# Designing a minibinder for a CdiI immunity protein

The target is a CdiI immunity protein domain-containing protein from Sphingomonadaceae.

Target sequence: MMKTGKREQRDFAQRRWPLLSNLIGCYFNEDFDLLYDSLDGAVAAAARDGSLDHRRAILKEWRDWNSSVDMIGDLRPELKKCFSIAVRFRKPEEARHLMDDIYDSLMEGIRGETHRDI

Starting binder: SDDDDRERRRLRREIRELLRDLRRMYRRMDDDRLRRRIQRVARRYDNEVNEPDATVQELRQAAFFLRLVLERFADYLR

Computed backbone of the complex, before any changes:
Amino acid sequence: MMKTGKREQRDFAQRRWPLLSNLIGCYFNEDFDLLYDSLDGAVAAAARDGSLDHRRAILKEWRDWNSSVDMIGDLRPELKKCFSIAVRFRKPEEARHLMDDIYDSLMEGIRGETHRDI
Amino acid sequence: SDDDDRERRRLRREIRELLRDLRRMYRRMDDDRLRRRIQRVARRYDNEVNEPDATVQELRQAAFFLRLVLERFADYLR
């Protein structure tokens, strides 16, 4: 059961989705623009990081996370509270679009390396 | 737990080593804007590594991100 404190929501997300939490915290933190010229660049880098097995594990966590937020219309507070995302979104749909872009880029990379198992 | 305490100590040691490398790196930077940005990163993670209630996951993220920064700008360390 999730408590209302910021620290506890973050701790819960880190326990349930540790790999996804790490990806968000490292590639979309407040300093991500030191490393990448654009969100697309950060997504591309995040989607190719680590072994094939590691990236498949992130996809599994992403699917579980996505099911847990399926009925939420505005993901901006959720991503901030659970993952401390630092990307600023002007519209609610942009937050879900970013998460979808991460999924699509992971799938594209895995598919390209395996040709069959995506 | 005792395993978590040992892992936190190990991670803090690693982060402090990464921070020393980061400081050597930015001291060699000609670009004042980039140097100041990297200095702010170093200060932020120095504060985090000294937080007594930092979790294992938070320290792992810090170490991972610091390695990304060092790798991105590795030419300054040569």

All structures and binding outcomes here are computed predictions, not measurements.

## T55V+Q57G

What happens with valine at binder loop position 55 and glycine at 57 in helix 3?

Result: Predicted binding is essentially unchanged. V55, like threonine, only grazes target R7 and Q14. G57 gives up packing on target Q14 and a hydrogen bond to the P18 backbone, while binder R40 gains a salt bridge to target D31, possibly compensating. The starting design remains the template, the best design so far and the parent of the next mutant.

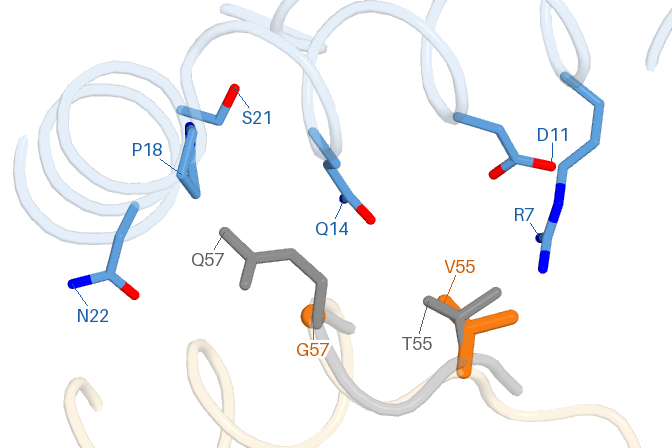
T55V+Q57G near target R7, Q14 and P18, with old side chains gray, new ones orange and target residues blue. Dashes in these pictures mark polar contacts in a single prediction; the text goes by what most predictions agree on, which may be fewer bonds.

## V69E+R72P

How do glutamate and proline fare late in helix 3?

Result: Predicted binding is far weaker. In the template, R72 rests against target L35 and V69 brushes it, but the mutant cannot be placed reliably. Proline may disrupt the helix, and glutamate puts charge beside a nonpolar side chain.

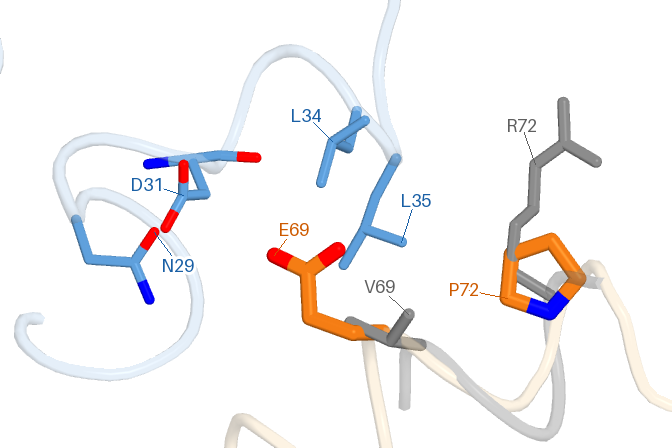
V69E+R72P overlaid on the template's pose, near target L34 and L35.

## Y45M+E58D+Q61I+R72K

What follows from one mutation in helix 2 and three in helix 3?

Result: The calculation favors this mutant, which becomes the template. The shorter D58 keeps the salt bridge to target R10, loses the one to R7, hydrogen-bonds to Q14 and escapes the like charge of D11. I61 trades a hydrogen bond to the target's S21 backbone for packing on G25, retaining N22 and C26. K72 still packs against target L35 and adds a hydrogen bond to its backbone, while M45 loses tyrosine's faint touch on target N29. Less repulsion and closer packing may both help, but no mutation is isolated.

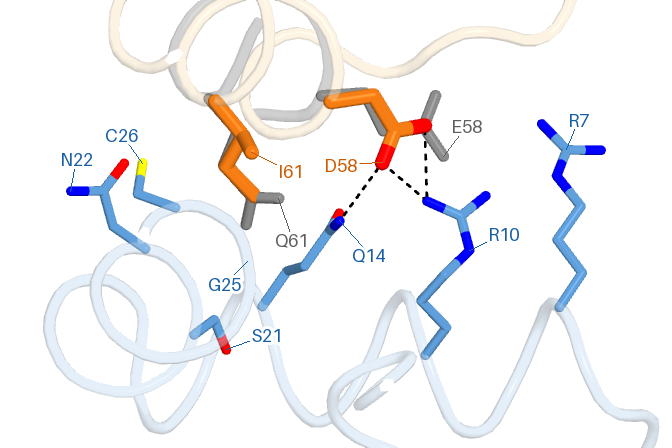
E58D+Q61I with target R10, Q14, N22, G25 and C26.

## I61T+F73L

What do threonine at 61 and leucine at 73 do in helix 3?

Result: Predicted binding weakens. T61 hydrogen-bonds to target N22 but packs only against G25, and L73 loses phenylalanine's contact with target L34. The new bond apparently does not repay the lost packing.

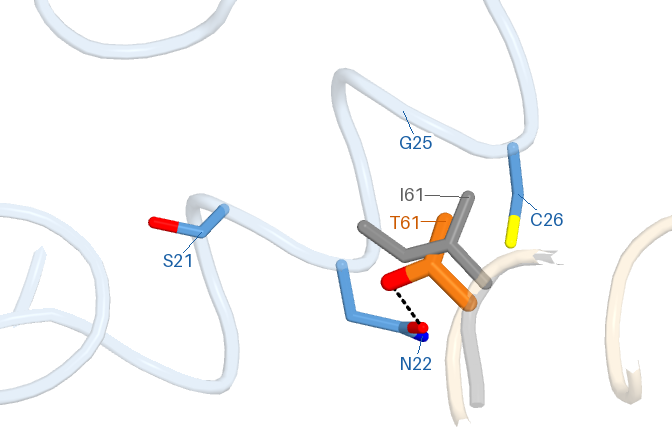
I61T beside target N22, G25 and C26.

## Q57G+F64V

How does shrinking the helix 3 residues at 57 and 64 affect the design?

Result: Predicted binding is stronger, and both mutations enter the template. G57 again sheds glutamine's hold on target Q14 and P18, while V64 keeps target C26 but loses Y27. These losses do not explain the gain. Q57G made little difference alongside T55V, which hints at F64V without isolating it.

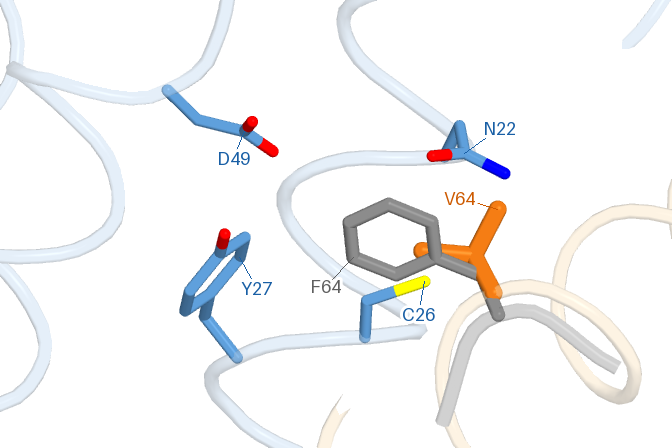
F64V near target C26 and Y27.

## V64A+F65I

What comes of smaller side chains at neighboring positions midway along helix 3?

Result: The pair is disfavored by the calculation. A64 scarcely reaches target C26, against which valine packs. F65 spans target N29, D31 and L35, whereas I65 keeps only N29. Together they probably cover too little surface.

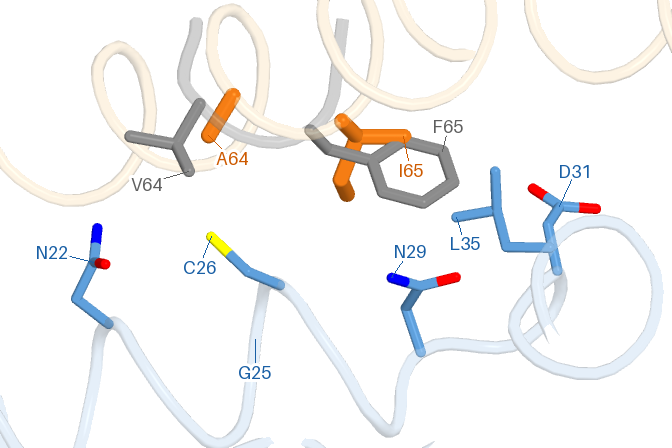
V64A+F65I with target C26, N29, D31 and L35.

## D2A+R60E

What if helix 1 loses an acid and a helix 3 charge is reversed?

Result: Predicted binding falls sharply, and no dependable complex emerges. Binder D2 has no lasting target contact and R60 only skims target N22, so the contacts leave this unexplained.

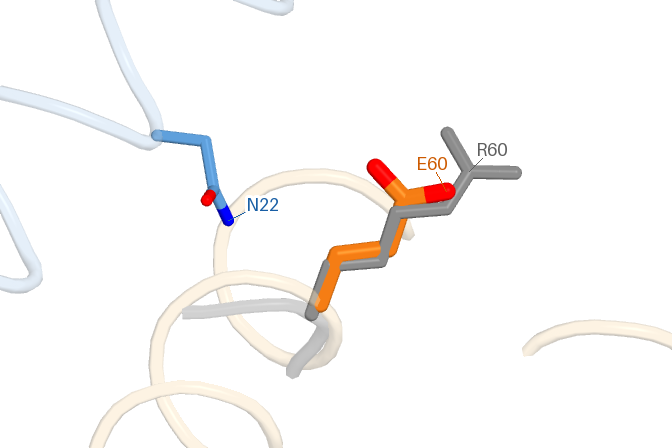
R60E overlaid on the template's pose, beside target N22.

## G57Y+I61Q+F65N+L68V

How does the design respond to mutations on successive turns of helix 3?

Result: The calculation strongly disfavors them and leaves the binder's placement uncertain. In the template, I61 covers target N22, G25 and C26; F65 covers target N29, D31 and L35; and L68 meets target Y27 and L35. Polar or shorter replacements plausibly break up this hydrophobic strip, though the added bulk at 57, near target Q14, could also matter.

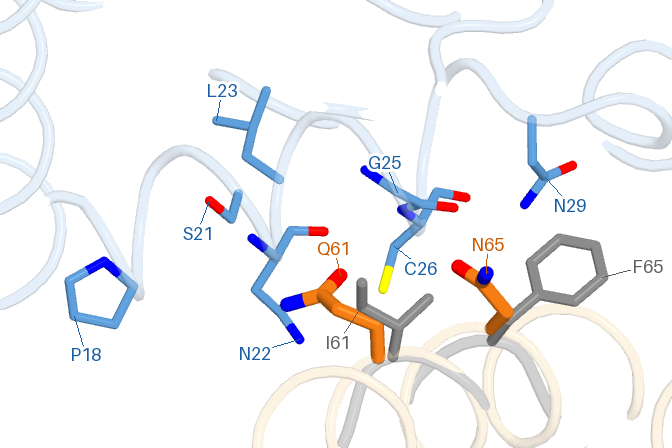
I61Q+F65N overlaid on the template's pose, near target N22, G25, C26 and N29.

## D53E+L68Y

What is the effect of a longer loop acid and a tyrosine in helix 3?

Result: Predicted binding is much weaker. E53 preserves aspartate's backbone hydrogen bond and packing with target R7. Y68 keeps target L35 but shifts from Y27 to Y36, and binder F65 loses target D31. The larger ring at 68 seems the likelier cause.

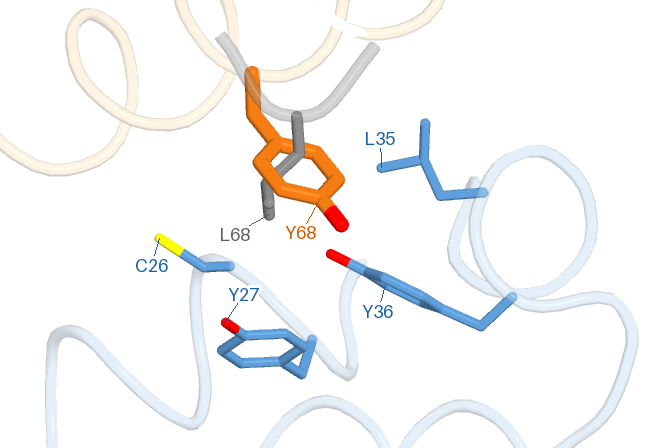
L68Y among target Y27, L35 and Y36.

## G57D+F65M+L68Y+K72E

What happens when helix 3 takes two acids, a methionine and a tyrosine?

Result: This mutant is heavily disfavored by the calculation, with no reliable docking. It replaces F65, L68 and K72, all of which contact target L35. The added negative charge may also suit this acidic target surface poorly.

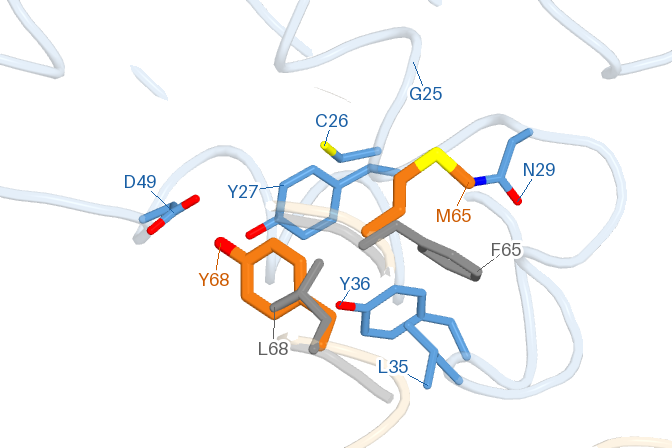
F65M+L68Y overlaid on the template's pose, near target Y27, N29 and L35.

## L34Y+I38V+V69L+K72E

How do two mutations each in binder helices 2 and 3 fare?

Result: Predicted binding drops steeply, and the mutant's position is unresolved. In the template, binder I38 packs against target L34, which binder L34 only grazes, while K72 holds target L35 and V69 brushes it. Disturbed packing around these leucines or the charge reversal could be responsible.

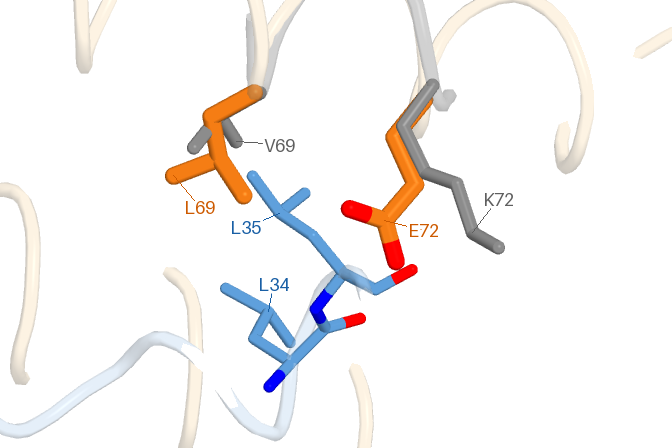
V69L+K72E overlaid on the template's pose, beside target L34 and L35.

## L68V+V69P

What do adjacent valine and proline do in helix 3?

Result: Predicted binding is far weaker, with no trustworthy bound arrangement. Valine may fall short of target Y27 and L35, which L68 reaches. V69 hardly touches the target, but proline lacks a backbone NH and probably distorts the helix.

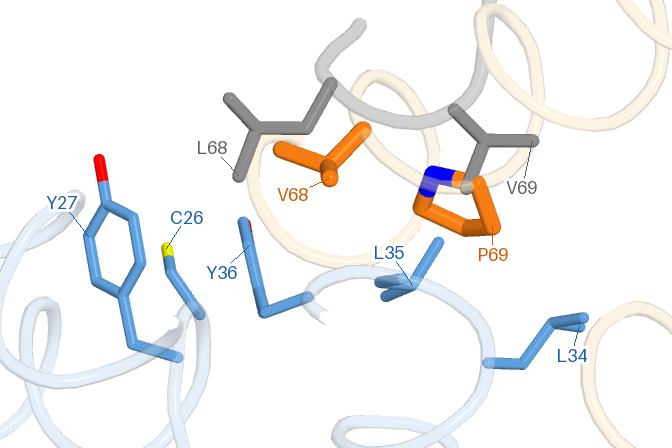
L68V+V69P near target Y27, L34 and L35.

## D53S+K72Q

What if neutral polar residues replace charges in the loop and helix 3?

Result: The calculation strongly disfavors the pair and cannot settle on a placement. The template's D53 holds target R7 and its K72 holds target L35, each through packing and a backbone hydrogen bond. Altering both may loosen opposite ends of the interface.

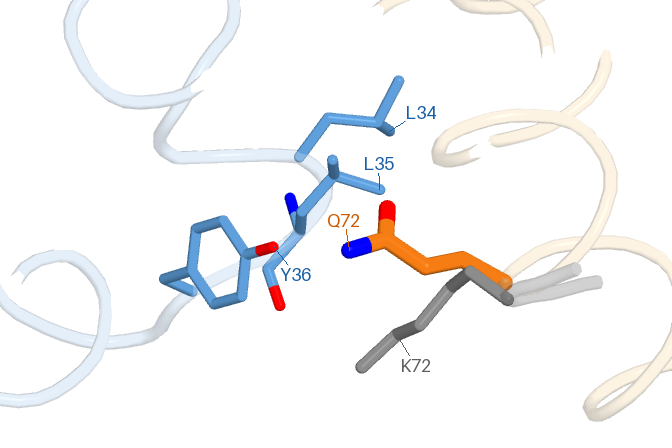
K72Q overlaid on the template's pose, near target L34, L35 and Y36.

## R37Q+D53G

How does the design take glutamine in helix 2 and glycine in the loop?

Result: Predicted binding weakens greatly. Q37 still touches target L34 but forfeits arginine's salt bridges to D31 and D33. G53 retains the backbone hydrogen bond to target R7 without the packing. Other contacts shift, including a new salt bridge from binder D4 to target R15, but apparently cannot offset these losses.

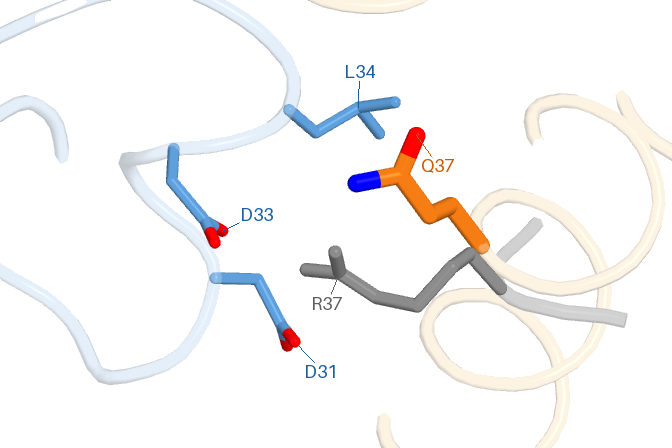
R37Q with target D31, D33 and L34.

## D58N+K72L

What follows from removing two charges in helix 3?

Result: Predicted binding is much weaker. N58 keeps the hydrogen bond to target Q14 but loses the R10 salt bridge. L72 lies against target L35 without bonding to its backbone. Together, the two lost polar interactions appear important.

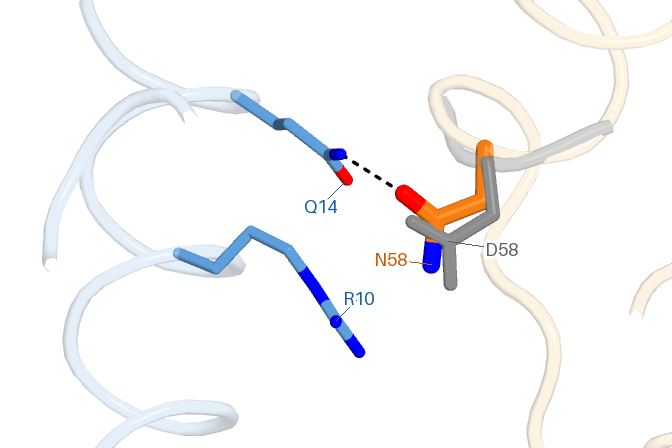
D58N beside target R10 and Q14.

## D58Q+I61R+L68A+V69I

What do these changes of charge and size along helix 3 produce?

Result: The calculation disfavors them by a wide margin. Q58 loses the bonds to target R10 and Q14, R61 loses target N22, and A68 loses target Y27. The binder's loop also drops its hydrogen bonds to target R7 and Q14. I69 gains packing on target L34 and L35, seemingly too little in return.

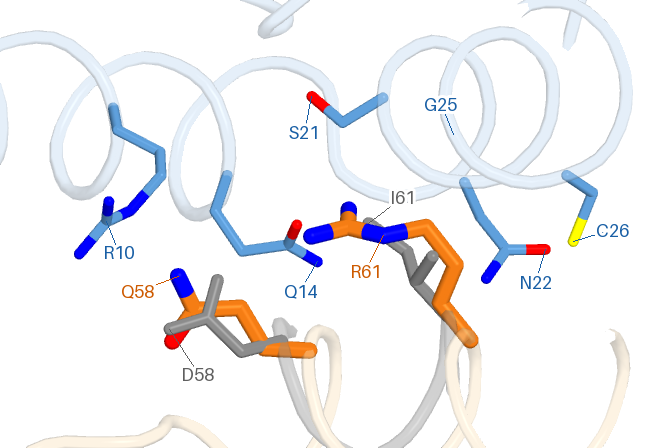
D58Q+I61R with target R10, Q14, N22, G25 and C26.

## R8K+V64H

What happens with lysine in helix 1 and histidine in helix 3?

Result: Predicted binding strengthens, and this mutant becomes the template. H64 keeps valine's packing on target C26 and adds hydrogen bonds to N22 and D49. Nearby, target C26 exchanges binder I61 for F65, and target L35 exchanges binder L68 for V69. Position 8 has no stable target contact either way, so histidine's ability both to pack and to bond is the likelier explanation.

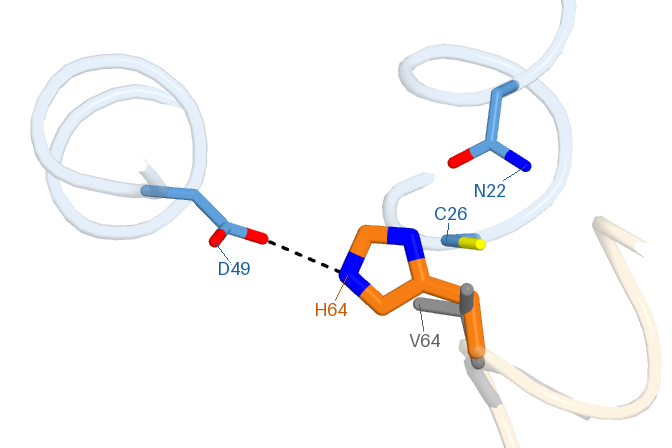
V64H with target N22, C26 and D49.

## R44E+D58E+I61R+F73Y

How does a charge reversal in helix 2 combine with three helix 3 mutations?

Result: Predicted binding is weaker. E44 turns salt bridges with target E30 and D31 into like-charge encounters. E58 bridges to target R7 as well as R10 but again approaches D11. R61 loses target N22, and Y73 swaps packing on target L34 for a hydrogen bond to its backbone. Repulsion plausibly contributes.

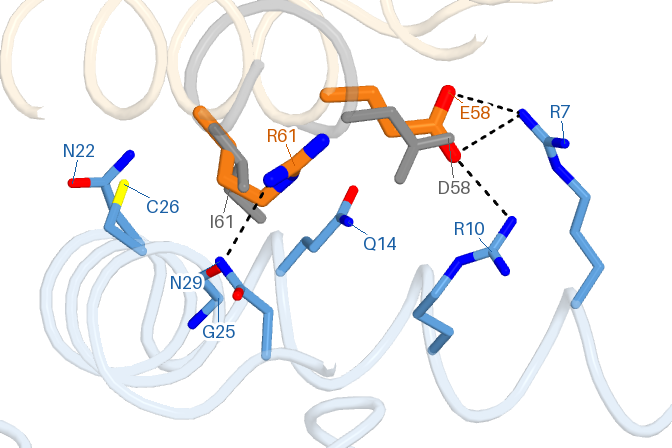
D58E+I61R near target R7, R10, N22 and G25.

## What this target wants from a binder

The best design carries R8K+Y45M+Q57G+E58D+Q61I+F64H+R72K. Its interface is confidently modelled, and its predicted binding is far stronger than the starting design's.

Final binder: SDDDDREKRRLRREIRELLRDLRRMYRRMDDDRLRRRIQRVARRMDNEVNEPDATVGDLRIAAHFLRLVLEKFADYLR

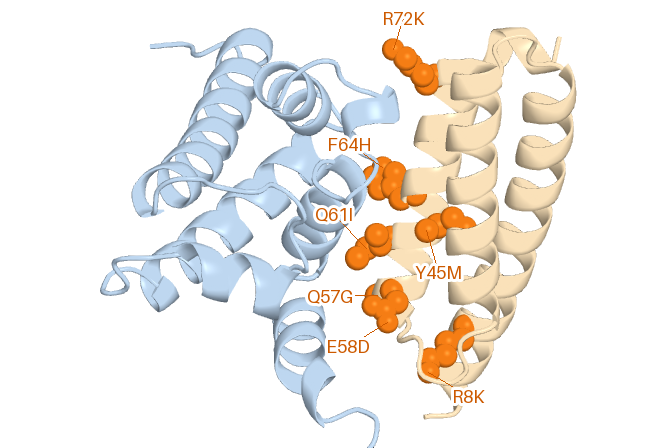
The final complex, with the target pale blue, the binder pale orange and side chains that differ from the start as orange spheres.

The predictions favor complementary charges: binder R37 and R44 facing target E30, D31 and D33, and a short acid at 58 reaching target R10 and Q14. In the loop, binder D53 and T55 hydrogen-bond to target R7 and Q14, respectively.

They also favor a hydrophobic face. Binder I61, F65 and L68 cover the target from N22 to L35, supported by binder I38, V41, V69 and F73 around target D31, L34 and L35. Two positions do best with side chains that both pack and hydrogen-bond: histidine at 64, by target N22, C26 and D49, and lysine at 72, by target L35.

The calculation disfavors mutants with proline in helix 3, acids at 44, 60, 69 or 72, neutral residues at 37 or 58, polar residues at 61, or replacements for F65 and L68. Because every mutant combines mutations, these single-position preferences remain inferences.